The target is a helix-turn-helix domain-containing protein.

Target sequence: MYEYYQKLLDEKGLKNADVSRATGISNMTLSDWKRGKSEPKTKNMQKIADFLGTTLSYLVTGEESNPIFEQANIDYELSNIDSKLKDYVFKLSKLSDKEQENIMNLIDMMYEKYSK

Starting minibinder sequence: SKYEEYKKLVKEIIKKAKEKGEDEIVKLLEDALKNKKILYAGVRPMRDKHGRPMIVIAAIVEDSNGNKYNVHEVIKKDKDGELREVVLAQPLN

All structures and changes in binding described here come from computational prediction, not from experiment.

## Variant 1: M46F

M46F is predicted to stabilize the complex greatly. In the binder's first strand, Met46 packs against the target's Ile68, whereas Phe46 also reaches Pro67 and Gln71. A broad, rigid ring probably covers this largely nonpolar patch better than a flexible methionine. The binder's Arg47 also gains a backbone hydrogen bond to target Asn66, and its Leu88 picks up target Met45. This variant becomes the parent.

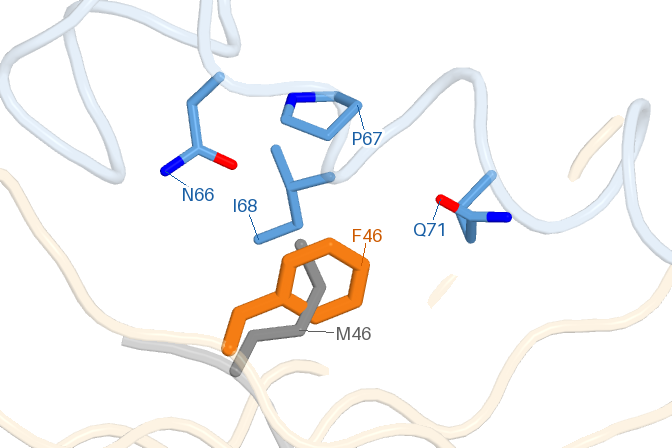
M46F beside target Asn66, Pro67, Ile68 and Gln71, with the old side chain in gray, the new one in orange and target residues in blue. Only one of the repeated predictions is pictured each time, with dashes for its possible hydrogen bonds; only those that persist from model to model count as bonds in the text.

## Variant 2: H50D, K68R, A89I

Together, H50D, K68R and A89I give a predicted gain. In a binder loop, Asp50 keeps the histidine's hydrogen bond and packing with target Tyr4, though it brings a like charge near Glu3. Arg68, in the third strand, only grazes target Tyr76. In the fourth strand, Ile89 retains the backbone hydrogen bond to target Thr42 and adds packing against it. That packing may help, but the mutations cannot be judged separately. All three are carried forward.

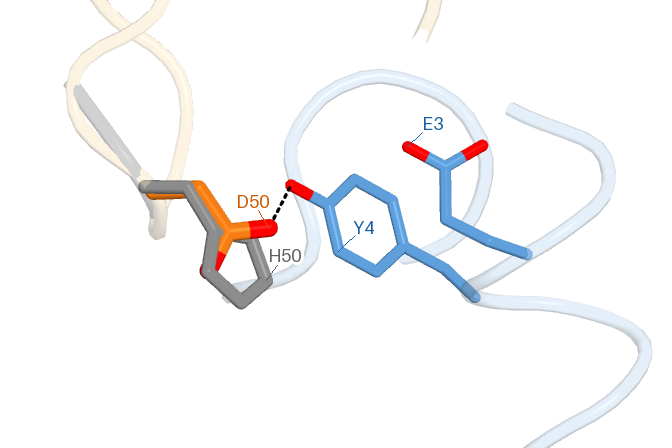
H50D with the target's Glu3 and Tyr4.

## Variant 3: Q90Y

With Q90Y, the binder is predicted to bind more weakly. Gln90, in the fourth strand, lies against target Leu56 and Phe69, while the tyrosine holds only Phe69. The binder's Leu88 also loses target Met45. Despite some new packing elsewhere, the ring appears to fit this spot less well than the slimmer glutamine, which stays.

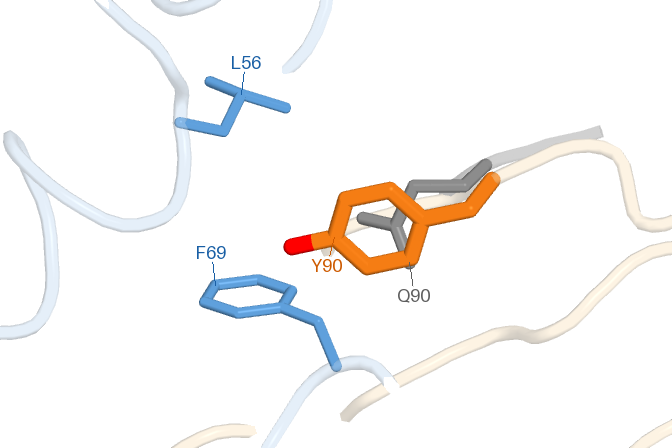
Q90Y with the target's Leu56 and Phe69.

## Variant 4: R47Q

R47Q leaves the modelled interaction essentially unchanged. This first-strand residue hydrogen bonds to target Asn66 through its backbone, and glutamine does so just as arginine does. That is probably why the charge can be removed without consequence. The parent keeps Arg47.

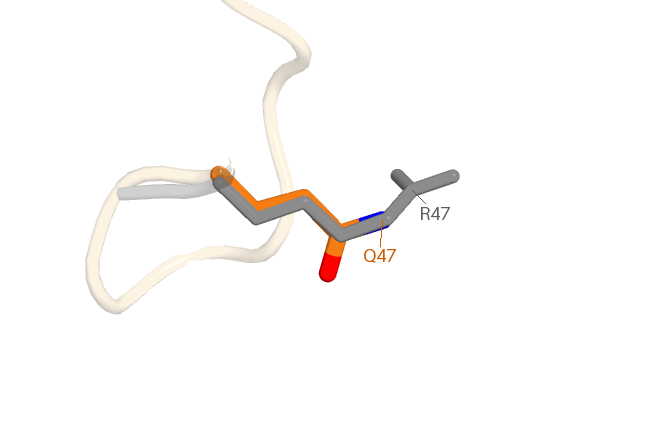
R47Q, with no target residue close enough to be drawn.

## Variant 5: M54L, K76F

The modelled interaction gets stronger with M54L and K76F. In the second strand, Met54 packs against target Thr61 and Ile68, while Leu54 only brushes these and Val60. In the third strand, Lys76 touches target Met1 and hydrogen bonds to the Val60 backbone. Phe76 gives up that bond but packs on both Met1 and Glu39, and the binder's Val74 shifts from target Ile68 to Phe69. The ring may cover more surface than the lysine, although neither mutation is tested alone. Both enter the parent.

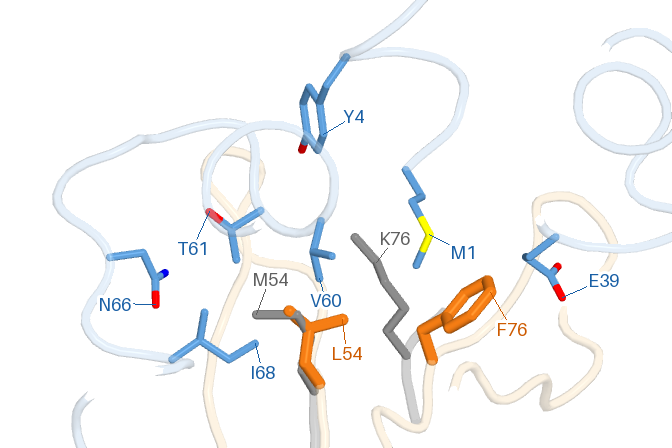
K76F and M54L among target residues including Met1, Glu39, Val60, Thr61 and Ile68.

## Variant 6: Y40R, N70H

Y40R with N70H produces a large predicted loss. Tyr40, in the first strand, rests on Ala72, Asp75 and Tyr76 of a target helix. Arg40 forms a salt bridge to Asp75 but abandons the other two. In the third strand, His70 trades the asparagine's hydrogen bond to the target Phe69 backbone for packing on Phe69 and Ile74. The whole binder shifts, and its Leu39 and Arg44 lose packing against the same helix. The new salt bridge seems poor compensation, and the parent stands.

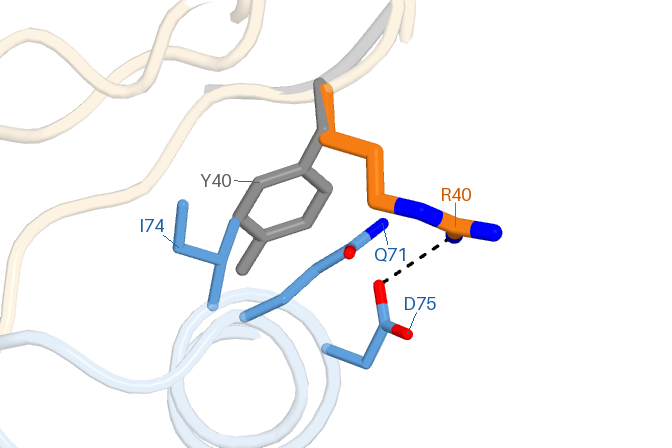
Y40R near target Gln71, Ile74 and Asp75, with the old binder laid onto the new pose.

## Variant 7: Y6S, F46S, H72M

The combination of Y6S, F46S and H72M is predicted to destabilize the complex. Tyr6, in the first helix, has only a glancing contact with target Ser79 to lose, and Met72, in the third strand, packs on target Phe69 as the histidine does. Ser46, however, is too small to replace the ring's packing on target Pro67, Ile68 and Gln71. Given the result with M46F, this is the likeliest cause. None of the three is kept.

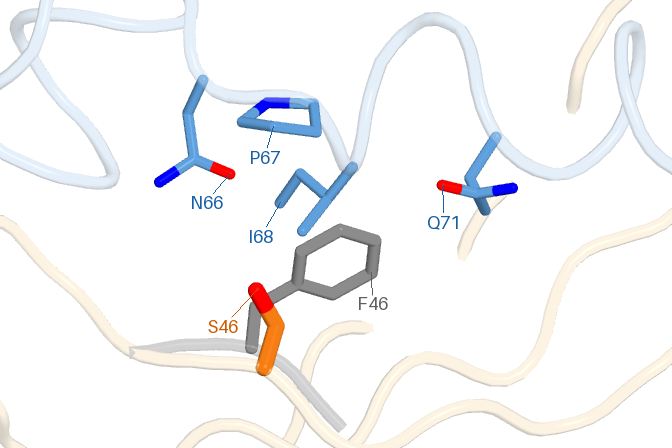
F46S with the target's Asn66, Pro67, Ile68 and Gln71.

## Variant 8: E24W, L39M, R52E

A variant carrying E24W, L39M and R52E is predicted to bind more weakly. Met39, in the first strand, preserves the leucine's packing on target Tyr76. Trp24, in the second helix, forfeits the salt bridge to target Lys43, and Glu52, in the second strand, loses arginine's salt bridge to target Glu3 and hydrogen bond to Tyr4. Neither finds a steady new partner, so the lost charge pairing plausibly explains the result. The parent is retained.

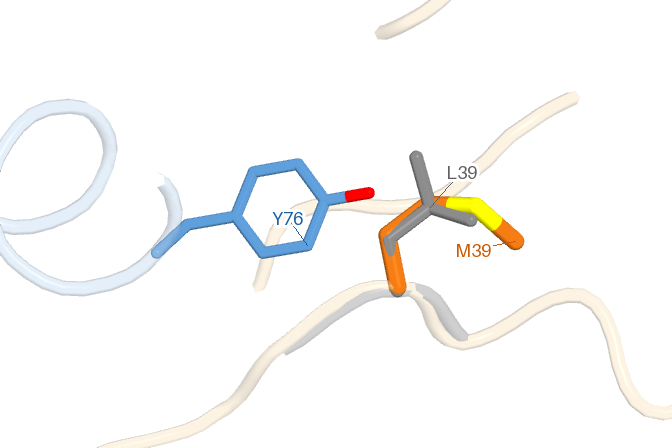
L39M with the target's Tyr76.

## Variant 9: N70G, K79M

N70G and K79M make no appreciable difference to predicted binding. Gly70 loses the asparagine's hydrogen bond to the target Phe69 backbone, while loop residue 79 exchanges a faint contact with target Arg35 for one with Glu3. Unless the two effects cancel, that hydrogen bond contributes little. Neither mutation is adopted.

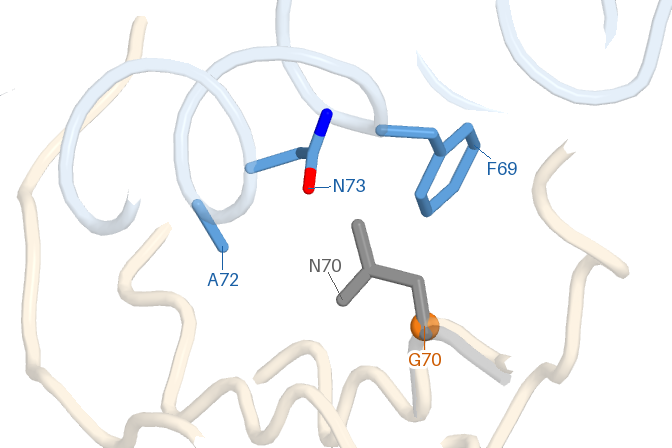
N70G with the target's Phe69, Ala72 and Asn73.

## Variant 10: D48N, V87I

D48N plus V87I weakens the modelled interaction. In the first strand, Asn48 keeps the aspartate's hydrogen bond to target Tyr4 and its packing on Tyr4 and Thr61, and removes a like charge near Glu3. Ile87, like the valine, hardly touches target Thr42. These contacts do not explain the loss, though there is a clue further along the fourth strand, where Ile89 loses packing on target Thr42 and Gln90 on Leu56. The parent is unchanged.

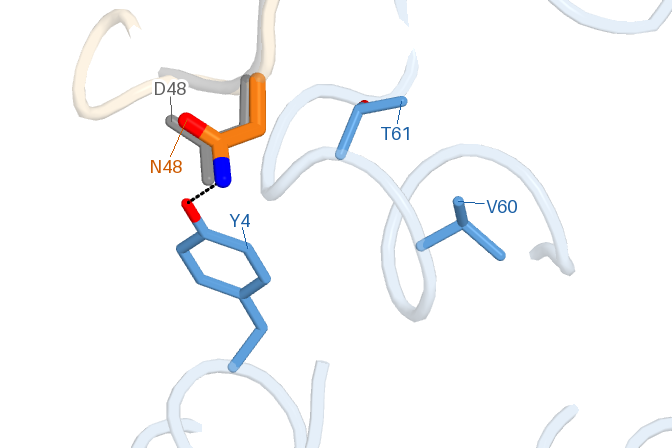
D48N with the target's Tyr4, Val60 and Thr61.

## Variant 11: L39K, R44M, R84P

For L39K, R44M and R84P together, the result is a predicted loss. Lys39 still packs on target Tyr76. In the first strand, Met44 lies against target Gln71 and Ala72 but cannot reproduce arginine's salt bridge to Asp75. In the fourth strand, Pro84 gives up the salt bridge to target Glu39 and the hydrogen bond to the Lys37 backbone, and proline may also distort the strand. Either arginine could account for the loss, and the variant is set aside.

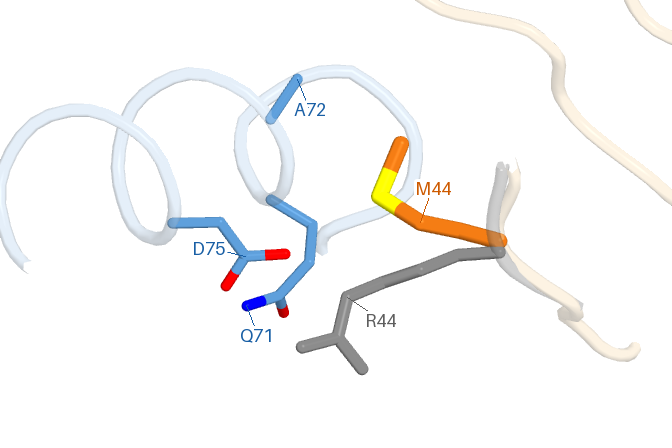
R44M with the target's Gln71, Ala72 and Asp75.

## Variant 12: L54H, K79Q

The pair L54H and K79Q is predicted to destabilize the complex severely. Leu54 sits lightly against target Val60, Thr61 and Ile68, whereas His54 skims only Val60. Nearby, the binder's Phe46 swaps target Gln71 for Thr61, and its Arg47 loses the backbone bond to Asn66. Gln79 makes only a faint contact with target Glu3, as Met79 does in a neutral variant. Suspicion therefore falls on the polar histidine ring unsettling a mostly nonpolar patch. Both mutations are dropped.

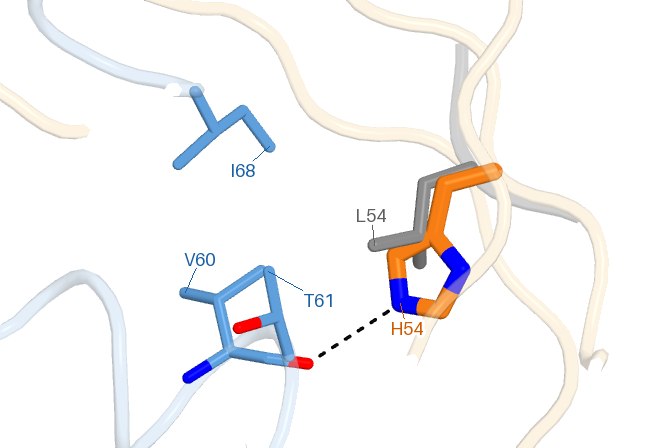
L54H with the target's Val60, Thr61 and Ile68.

## Variant 13: I60F

I60F alone makes the modelled interaction much weaker. In the second strand, both side chains pack on target Ala72, Asn73 and Tyr76, and the binder's Asn70 even gains a hydrogen bond to Asn73. The contacts thus offer no explanation. The ring may simply be too bulky for a space that suits isoleucine, which remains in the parent.

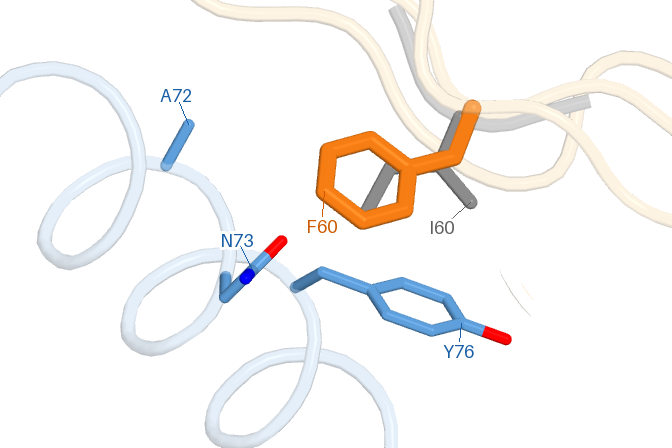
I60F with the target's Ala72, Asn73 and Tyr76.

## Variant 14: L88A

L88A brings a large predicted loss. Leu88 reaches from the fourth strand to target Thr42, Met45 and Phe69. With alanine, the binder can no longer be placed reliably on the target, so its new contacts cannot be interpreted. A methyl group presumably leaves this hydrophobic site unfilled, suggesting that the leucine is an anchor. It is retained.

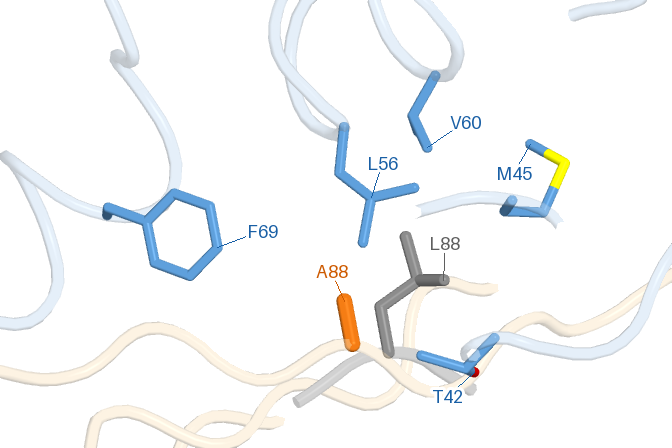
L88A with the target's Thr42, Met45, Leu56, Val60 and Phe69.

## Variant 15: R47K

With R47K, predicted binding stays about level. Lysine preserves the backbone hydrogen bond to target Asn66, as glutamine does, supporting the view that the main chain does the work here. Arg47 stays.

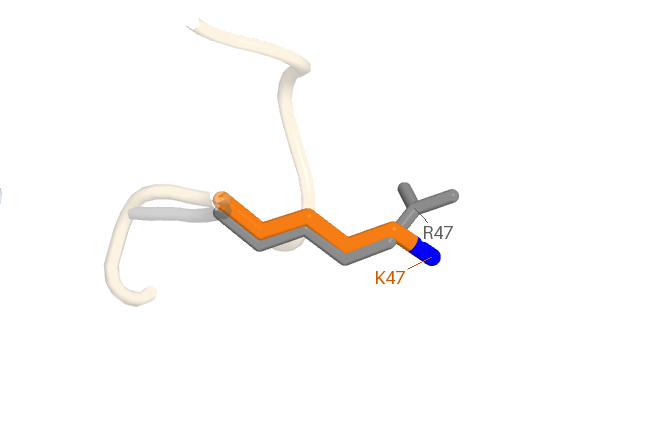
R47K, with no target residue near enough to be shown.

## Variant 16: Y40F, R44M, R84K

Y40F, R44M and R84K are jointly predicted to destabilize the complex. Phe40 keeps the tyrosine's packing on target Ala72, Asp75 and Tyr76. Met44 again lacks the salt bridge to Asp75. Lys84 still packs on target Glu39 and moves its hydrogen bond from the backbone of Lys37 to that of Gly36, but loses the salt bridge despite its charge. The two arginines again seem important, though their effects remain entangled. The parent is kept.

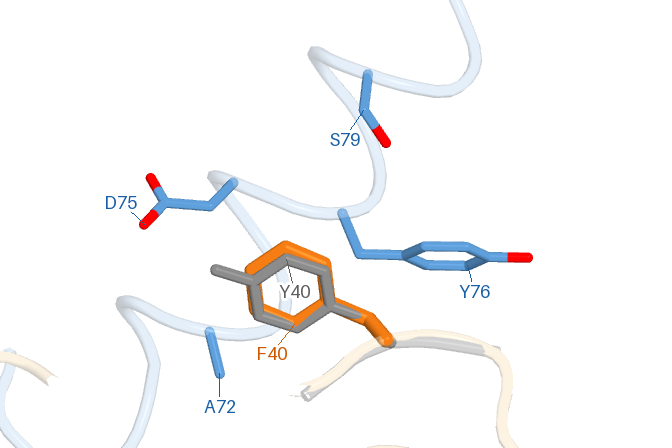
Y40F with the target's Ala72, Asp75, Tyr76 and Ser79.

## The resulting design

The best design is variant 5, which carries M46F, H50D, M54L, K68R, K76F and A89I. It is predicted to bind much more tightly than the starting binder, with a confidently modelled interface.

Final sequence: SKYEEYKKLVKEIIKKAKEKGEDEIVKLLEDALKNKKILYAGVRPFRDKDGRPLIVIAAIVEDSNGNRYNVHEVIFKDKDGELREVVLIQPLN

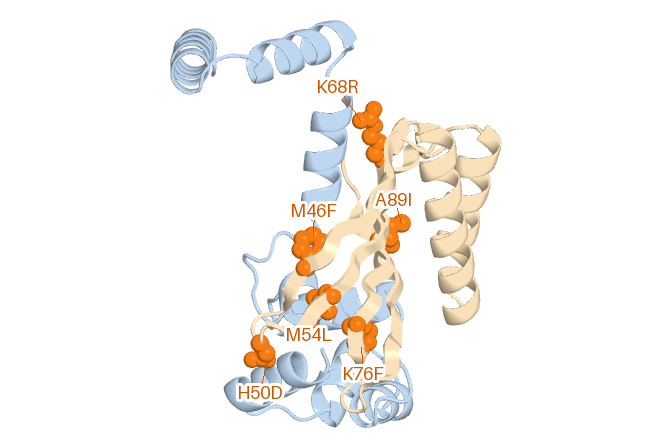
The whole final complex, with the target in pale blue, the binder in pale orange and side chains that differ from the start as orange spheres.

## What this target wants

The predictions favor well-fitted hydrophobic side chains at the center of the interface. Single mutations give the clearest evidence: an aromatic ring at binder position 46 over target Pro67, Ile68 and Gln71; leucine at 88 against Thr42, Met45 and Phe69; isoleucine at 60 against Ala72, Asn73 and Tyr76; and glutamine at 90 beside Leu56. Combined mutations, less conclusively, favor an aromatic at binder position 40, a nonpolar residue at 54, Phe76 against target Met1 and Ile89 against target Thr42.

Around this core, the models prefer complementary charges, with binder Arg44, Arg52, Arg84 and Glu24 facing target Asp75, Glu3, Glu39 and Lys43, respectively. Binder position 47 tolerates different polar side chains, and Asn70 and Lys79 appear dispensable.

The predictions argue against shrinking binder residues 46 or 88, putting an aromatic ring at 60 or 90, introducing histidine at 54, or giving up the existing salt bridges.